# Side-chain replacements in a minibinder against a bacterial integron cassette protein

The target was a bacterial integron cassette protein.

Target sequence: MKSEKAGTTISEAKTEITNISSHGIWLFYDSKEYFLPFDQFPWFEKANIKEVLNVENPSQDHFYWPDLDVDLHLDSIKNPEKYPLISK

Starting binder sequence: SLEEELRNTRTRLRLARKMVRDLRAGGQLGRYDPRVIPHGIVYDRELLAFLERERDRVEDPADRALVDAIIAGKREILALYAEAQALLAAQQ

Backbone model:
């Protein structure tokens, strides 16, 4: 059975969440994979699967989860230690 | 496509409006990554300049209407981002 995140082609068309684990979520974007650990991105830990999978890419390197009202730039994802969370 | 860019512009406009509203009210900064603002300004200025140069070369009236809507949206986003930067600076 195709997952709710299935149907998005790699890098050319869509951004997608490819995996949700007990420790974080995996974002596939522009042919690369990024891990968002719950320790650094806590809004996703208590979210349900549908909310996490519903991600938009409204401009280059900009991601928005409308069901969670979470707004992230790729710089924060790539370098969470250098760019610590705004959220508490 | 122009339809996709208009949809993206409208999404970003709604986000920018929410962010400024929240900042005016004392802010929920934890859900809005402030790094979006400087990168968004660069993105919108570049695309806006391109669209403004190319607008008169767009012969299909439907496409021109889409271009005009995108231009208007990006101008508003840039104004909102400028206000957001001012509000953030004042809260230091």
């Amino acid at each position: 059975m195709k997952s709710e995140k299935a149907g998005t082609t790699i890098s050319e068309a869509k951004t997608e969440i490819t995996n949700i684990s007990s420790h974080g979520i995996w974002l596939f974007y522009d042919s690369k994979e990024y891990f968002l650990p719950f320790d650094q991105f806590p809004w996703f830990e208590k979210a349900n699967i549908k909310e996490v999978l519903n991600v938009e890419n409204p401009s280059q390197d900009h991601f928005y989860w409308p069901d969670l009202d979470v707004d992230l730039h790729l710089d924060s994802i790539k370098n969470p230690e250098k760019y610590p969370l705004i959220s508490k | 496509s122009l339809e996709e860019e208009l949809r993206n512009t409208r999404t970003r406009l709604r986000l920018a409006r929410k962010m400024v509203r929240d900042l005016r009210a004392g802010g929920q900064l934890g859900r809005y990554d402030p790094r979006v603002i400087p990168h968004g300004i660069v993105y919108d200025r570049e695309l806006l300049a391109f669209l403004e140069r190319e607008r008169d070369r767009v012969e299909d009236p439907a496409d021109r209407a889409l271009v005009d809507a995108i231009i208007a949206g990006k101008r508003e986003i840039l104004a909102l981002y400028a206000e957001a930067q001012a509000l953030l600076a004042a809260q230091q």

All structures, and all gains and losses described here, were computed rather than measured.

## Binder helices 1 and 2 and the connecting loop

K18M, in binder helix 1, was predicted to be deleterious relative to the starting design. It exchanged a positive charge for a nonpolar chain of similar length. Neither design could be placed reliably on the target, so no contact could be blamed.

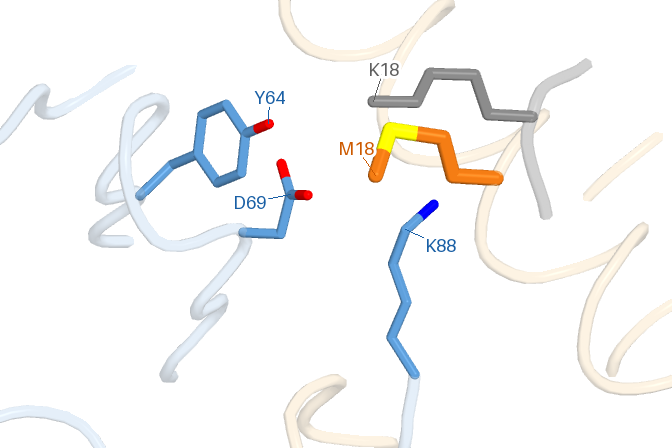
Binder K18M with target Y64, D69 and K88, showing the old side chain in gray, the new one in orange and target residues in blue. In every panel, a dashed line is a polar contact in that particular model; the text goes by what most predictions agree on, which may be fewer bonds.

D33H, in the binder loop, was disfavored by the calculation. A small carboxylate gave way to a bulkier imidazole ring, but the binding geometry was uncertain both before and after.

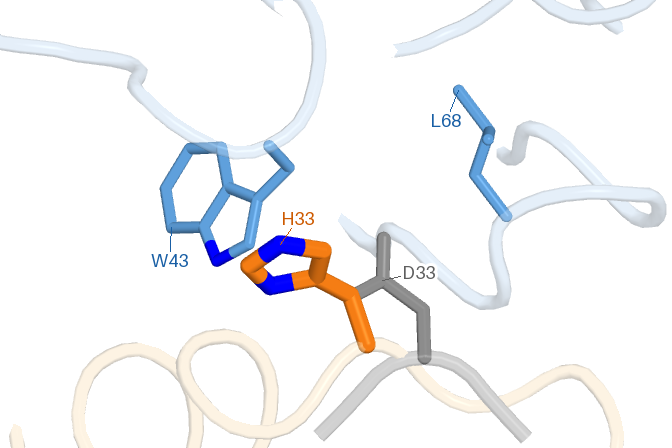
Binder D33H with target W43 and L68, the old binder superimposed on the new pose.

With K18E, the modelled interaction became weaker than that of the starting design. This replacement reversed the charge on the helix 1 side chain and again yielded no dependable arrangement of the two proteins.

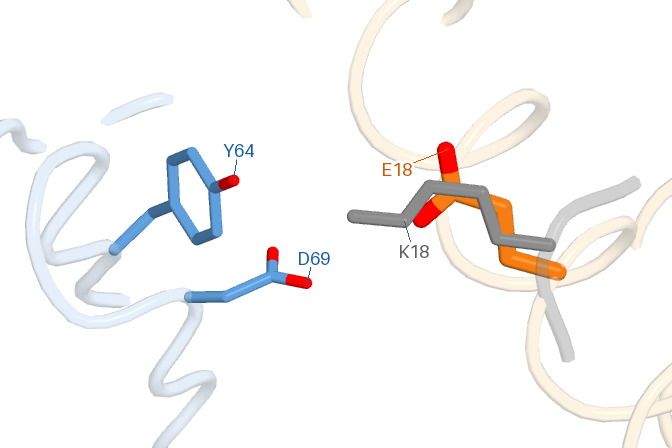
Binder K18E with target Y64 and D69.

V36Q, in binder helix 2, made the modelled interface deteriorate. A branched hydrocarbon became a longer, polar amide, and the complex remained too poorly defined to interpret.

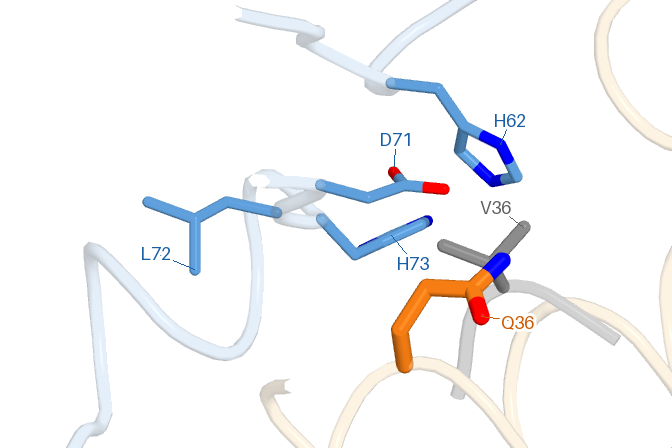
Binder V36Q with target H62, D71, L72 and H73.

Q28N, in the binder loop, was predicted to be beneficial, and this variant became the running best. With the amide side chain shorter by one methylene, the binder took up a well-defined position on the target. N28 itself made no consistent contact with the target, so the effect may have been indirect, perhaps through the shape of the loop.

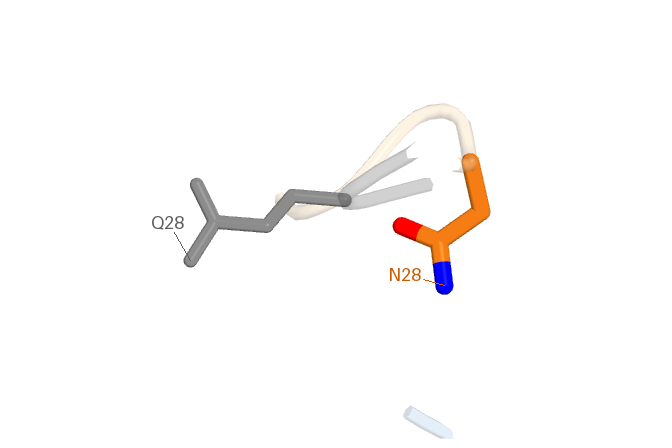
Binder Q28N, with no target residue near enough to be drawn.

## Around target P58 and D69–H73, and the binder N terminus

N8W, in binder helix 1, weakened the modelled interaction relative to the Q28N design. N8 had rested against target P58, whereas the tryptophan variant could not be positioned with confidence. Aromatic rings often stack well on proline, but this site may have suited a small polar group better.

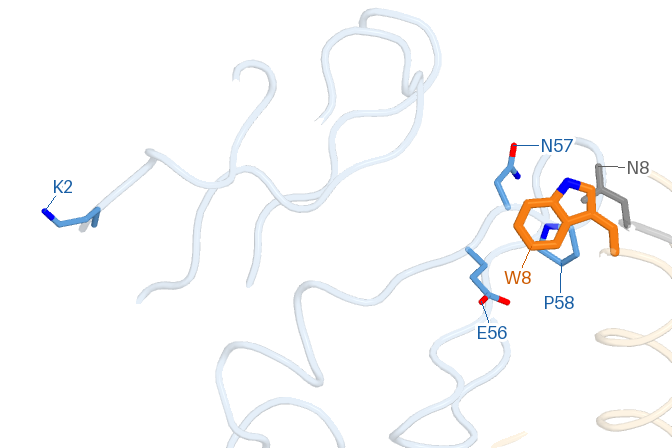
Binder N8W with target K2, E56, N57 and P58.

The loop replacement D33E was strongly disfavored by the calculation. Binder D33 had formed a main-chain hydrogen bond with the backbone of target D71, along with hydrogen bonds to the H73 backbone and to S76, while lying against L72, H73 and L85. With glutamate, no reliable binding mode remained. Because the charge was conserved, the extra methylene probably carried the carboxylate out of register with its partners.

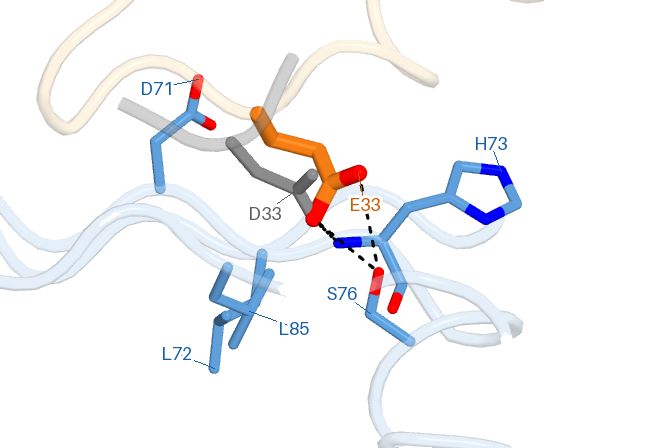
Binder D33E with target D71, L72, H73, S76 and L85.

K18Y caused the modelled interface to deteriorate sharply. In the running best, binder K18 formed a salt bridge with target D69. Neutral tyrosine could not supply that pairing, and the placement of the binder became uncertain. A need for positive charge here would also fit the earlier methionine and glutamate results.

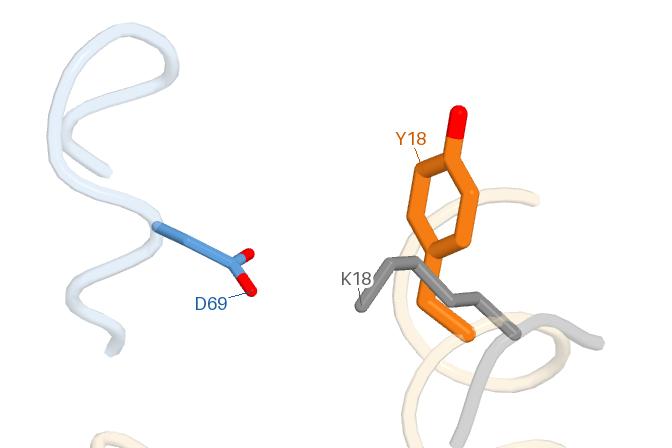
Binder K18Y with target D69.

R12Y, also in helix 1, was predicted to be highly deleterious. Binder R12 had lain along target P58 and S59, and the variant lacked a well-defined pose. A rigid ring may have been less able than flexible arginine to follow this target loop.

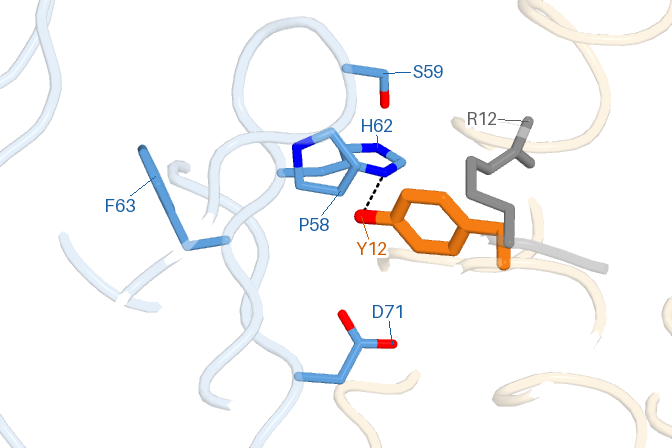
Binder R12Y with target P58, S59, H62, F63 and D71.

At the binder N terminus, S1W was disfavored by the calculation. Neither serine nor tryptophan engaged the target consistently. The binder shifted on the target, but contacts at this position did not explain the loss.

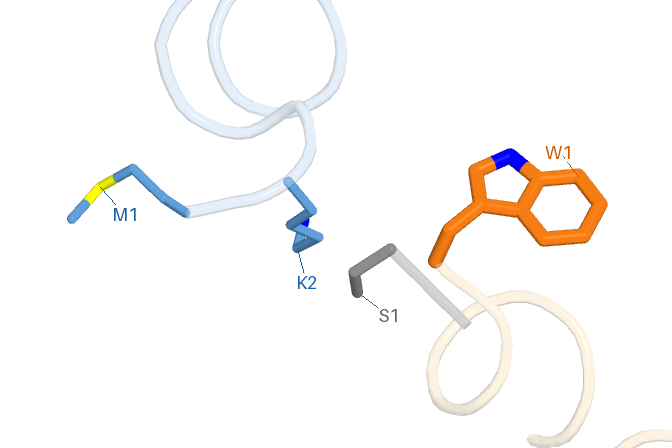
Binder S1W with target M1 and K2.

V36L made the modelled interaction much stronger and joined Q28N in the running best. Binder V36 had touched target H62 and H73; leucine kept both contacts and also reached D71 and L72. Its longer nonpolar side chain probably covered these target strands more fully, and leucine is generally better suited to a helix than valine. The earlier glutamine result, although obtained before Q28N, suggested that length without hydrophobicity was not enough.

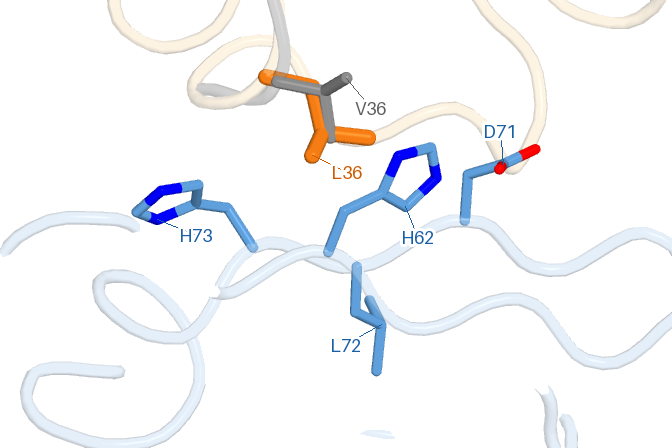
Binder V36L with target H62, D71, L72 and H73.

With N8L, the modelled interaction became much weaker than in the new running best. Binder N8 had still been in contact with target P58, and the leucine variant gave no trustworthy docking geometry. Both hydrophobic replacements at this position had thus lost ground, consistent with a preference for a compact polar residue.

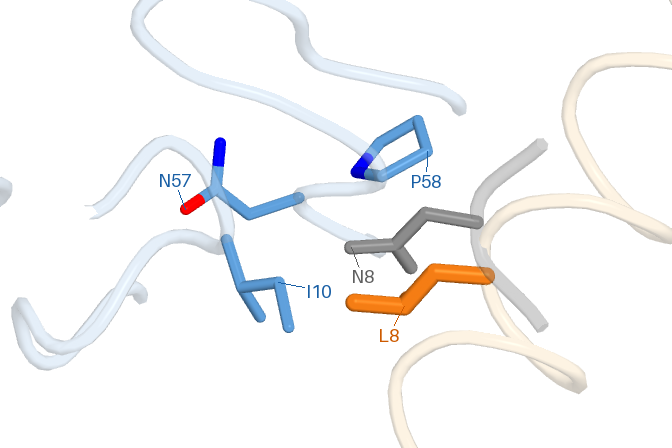
Binder N8L with target I10, N57 and P58.

## Along binder helix 2

L47R was favored by the calculation and was carried forward. Binder L47 had made no persistent contact with the target, whereas arginine reached E4, near the target N terminus. A long, positive side chain plausibly suited that acidic neighbor, although the model showed packing rather than a salt bridge.

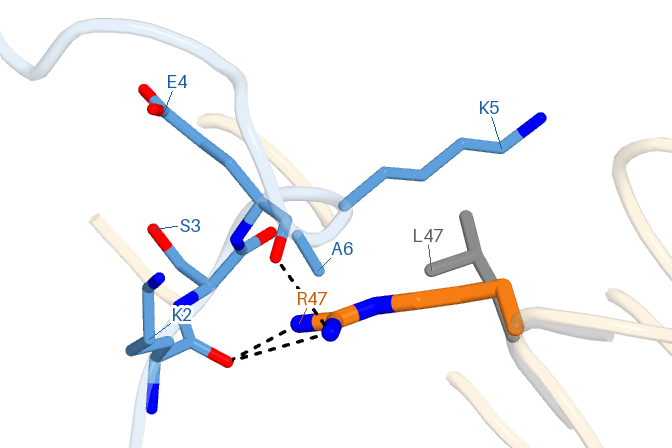
Binder L47R with target K2, S3, E4, K5 and A6.

R35A improved the modelled interface and was added to the running best. Binder R35 had contacted target H73 and Y83 and formed a salt bridge with D75. Alanine retained the first two contacts and gave up the salt bridge, while binder H39, one helical turn away, gained a contact with target D75. Removing the long side chain may have made room for the histidine, so that preserving the ion pair mattered less than the overall fit.

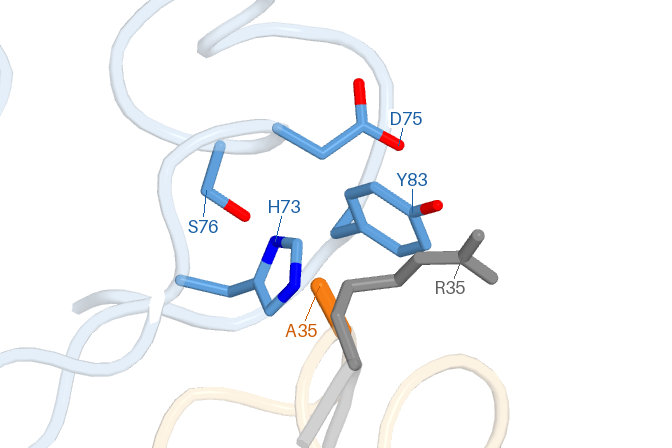
Binder R35A with target H73, D75, S76 and Y83.

## The binder loop beside the target D71 strand

R31D was predicted to be strongly deleterious. Binder R31 had packed against target W43, D69 and V70, hydrogen-bonded to the backbones of L68 and K88, and paired its own main chain with that of D71. The variant could not be placed reliably. Aspartate lacks the reach and side-chain hydrogen-bond donors of arginine, and its charge may have been repelled by target D69.

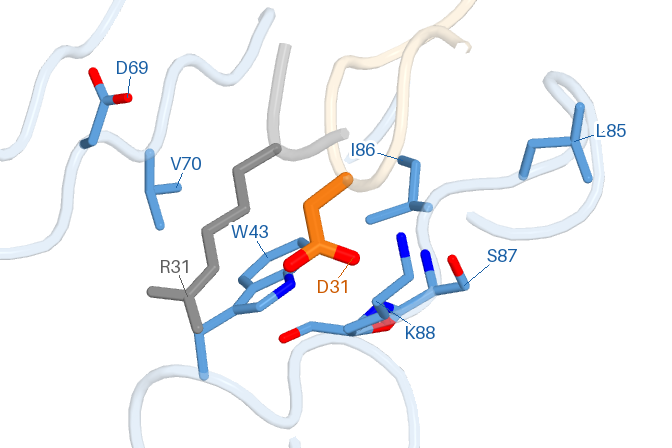
Binder R31D, superimposed on the earlier design's pose, with target W43, D69, V70, L85, I86, S87 and K88.

With D33L, the modelled interface deteriorated greatly. In the running best, binder D33 touched target L72 and kept its hydrogen bonds to S76 and the D71 and H73 backbones. Leucine has a similar branched shape but no polar side-chain atoms, and it left the binding mode unresolved. Together with the histidine and glutamate results, this suggested that the site depended on both the short reach and the carboxylate of aspartate.

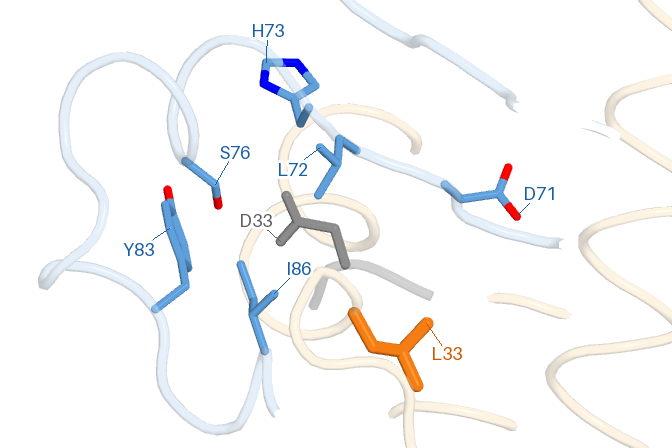
Binder D33L, superimposed on the earlier design's pose, with target D71, L72, H73, S76, Y83 and I86.

## The interface as a whole

The best design overall was Q28N/R35A/V36L/L47R, which the calculation strongly favored over the starting design.

Final binder sequence: SLEEELRNTRTRLRLARKMVRDLRAGGNLGRYDPALIPHGIVYDRERLAFLERERDRVEDPADRALVDAIIAGKREILALYAEAQALLAAQQ

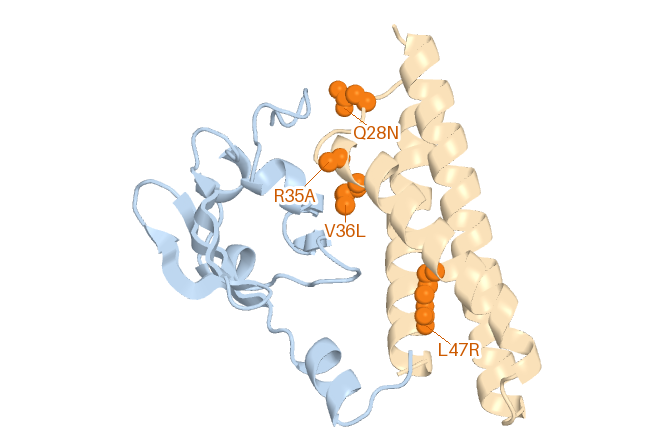
The final complex, with the target in pale blue, the binder in pale orange and side chains that differ from the start as orange spheres.

The predictions favored a binder loop that paired its backbone with target D71, anchored by a long, positive arginine at position 31 and a short, hydrogen-bonding aspartate at 33. On helix 1, they favored a small polar residue at 8 beside target P58, an arginine at 12 that finally both touched P58 and hydrogen-bonded to S59, and a lysine at 18 opposite target D69. On helix 2, they preferred hydrophobic leucine at 36, over target H62 and D71–H73, and a small alanine at 35, with binder H39 hydrogen-bonded to target D75.

Binder N28 and R47 were also favored, for less certain reasons: neither was among the steady contacts of the final complex. Binder T11, L15, Y32 and Y43 met target P58, Y64, D71 and the S59–Q60 pair, respectively, but like H39 they were never varied.

The predictions argued against larger hydrophobic residues at binder position 8, tyrosine at 12, tryptophan at 1 and glutamine at 36. They also disfavored removing the positive charge at 18, reversing it at 31, and replacing D33, even with the closely related glutamate.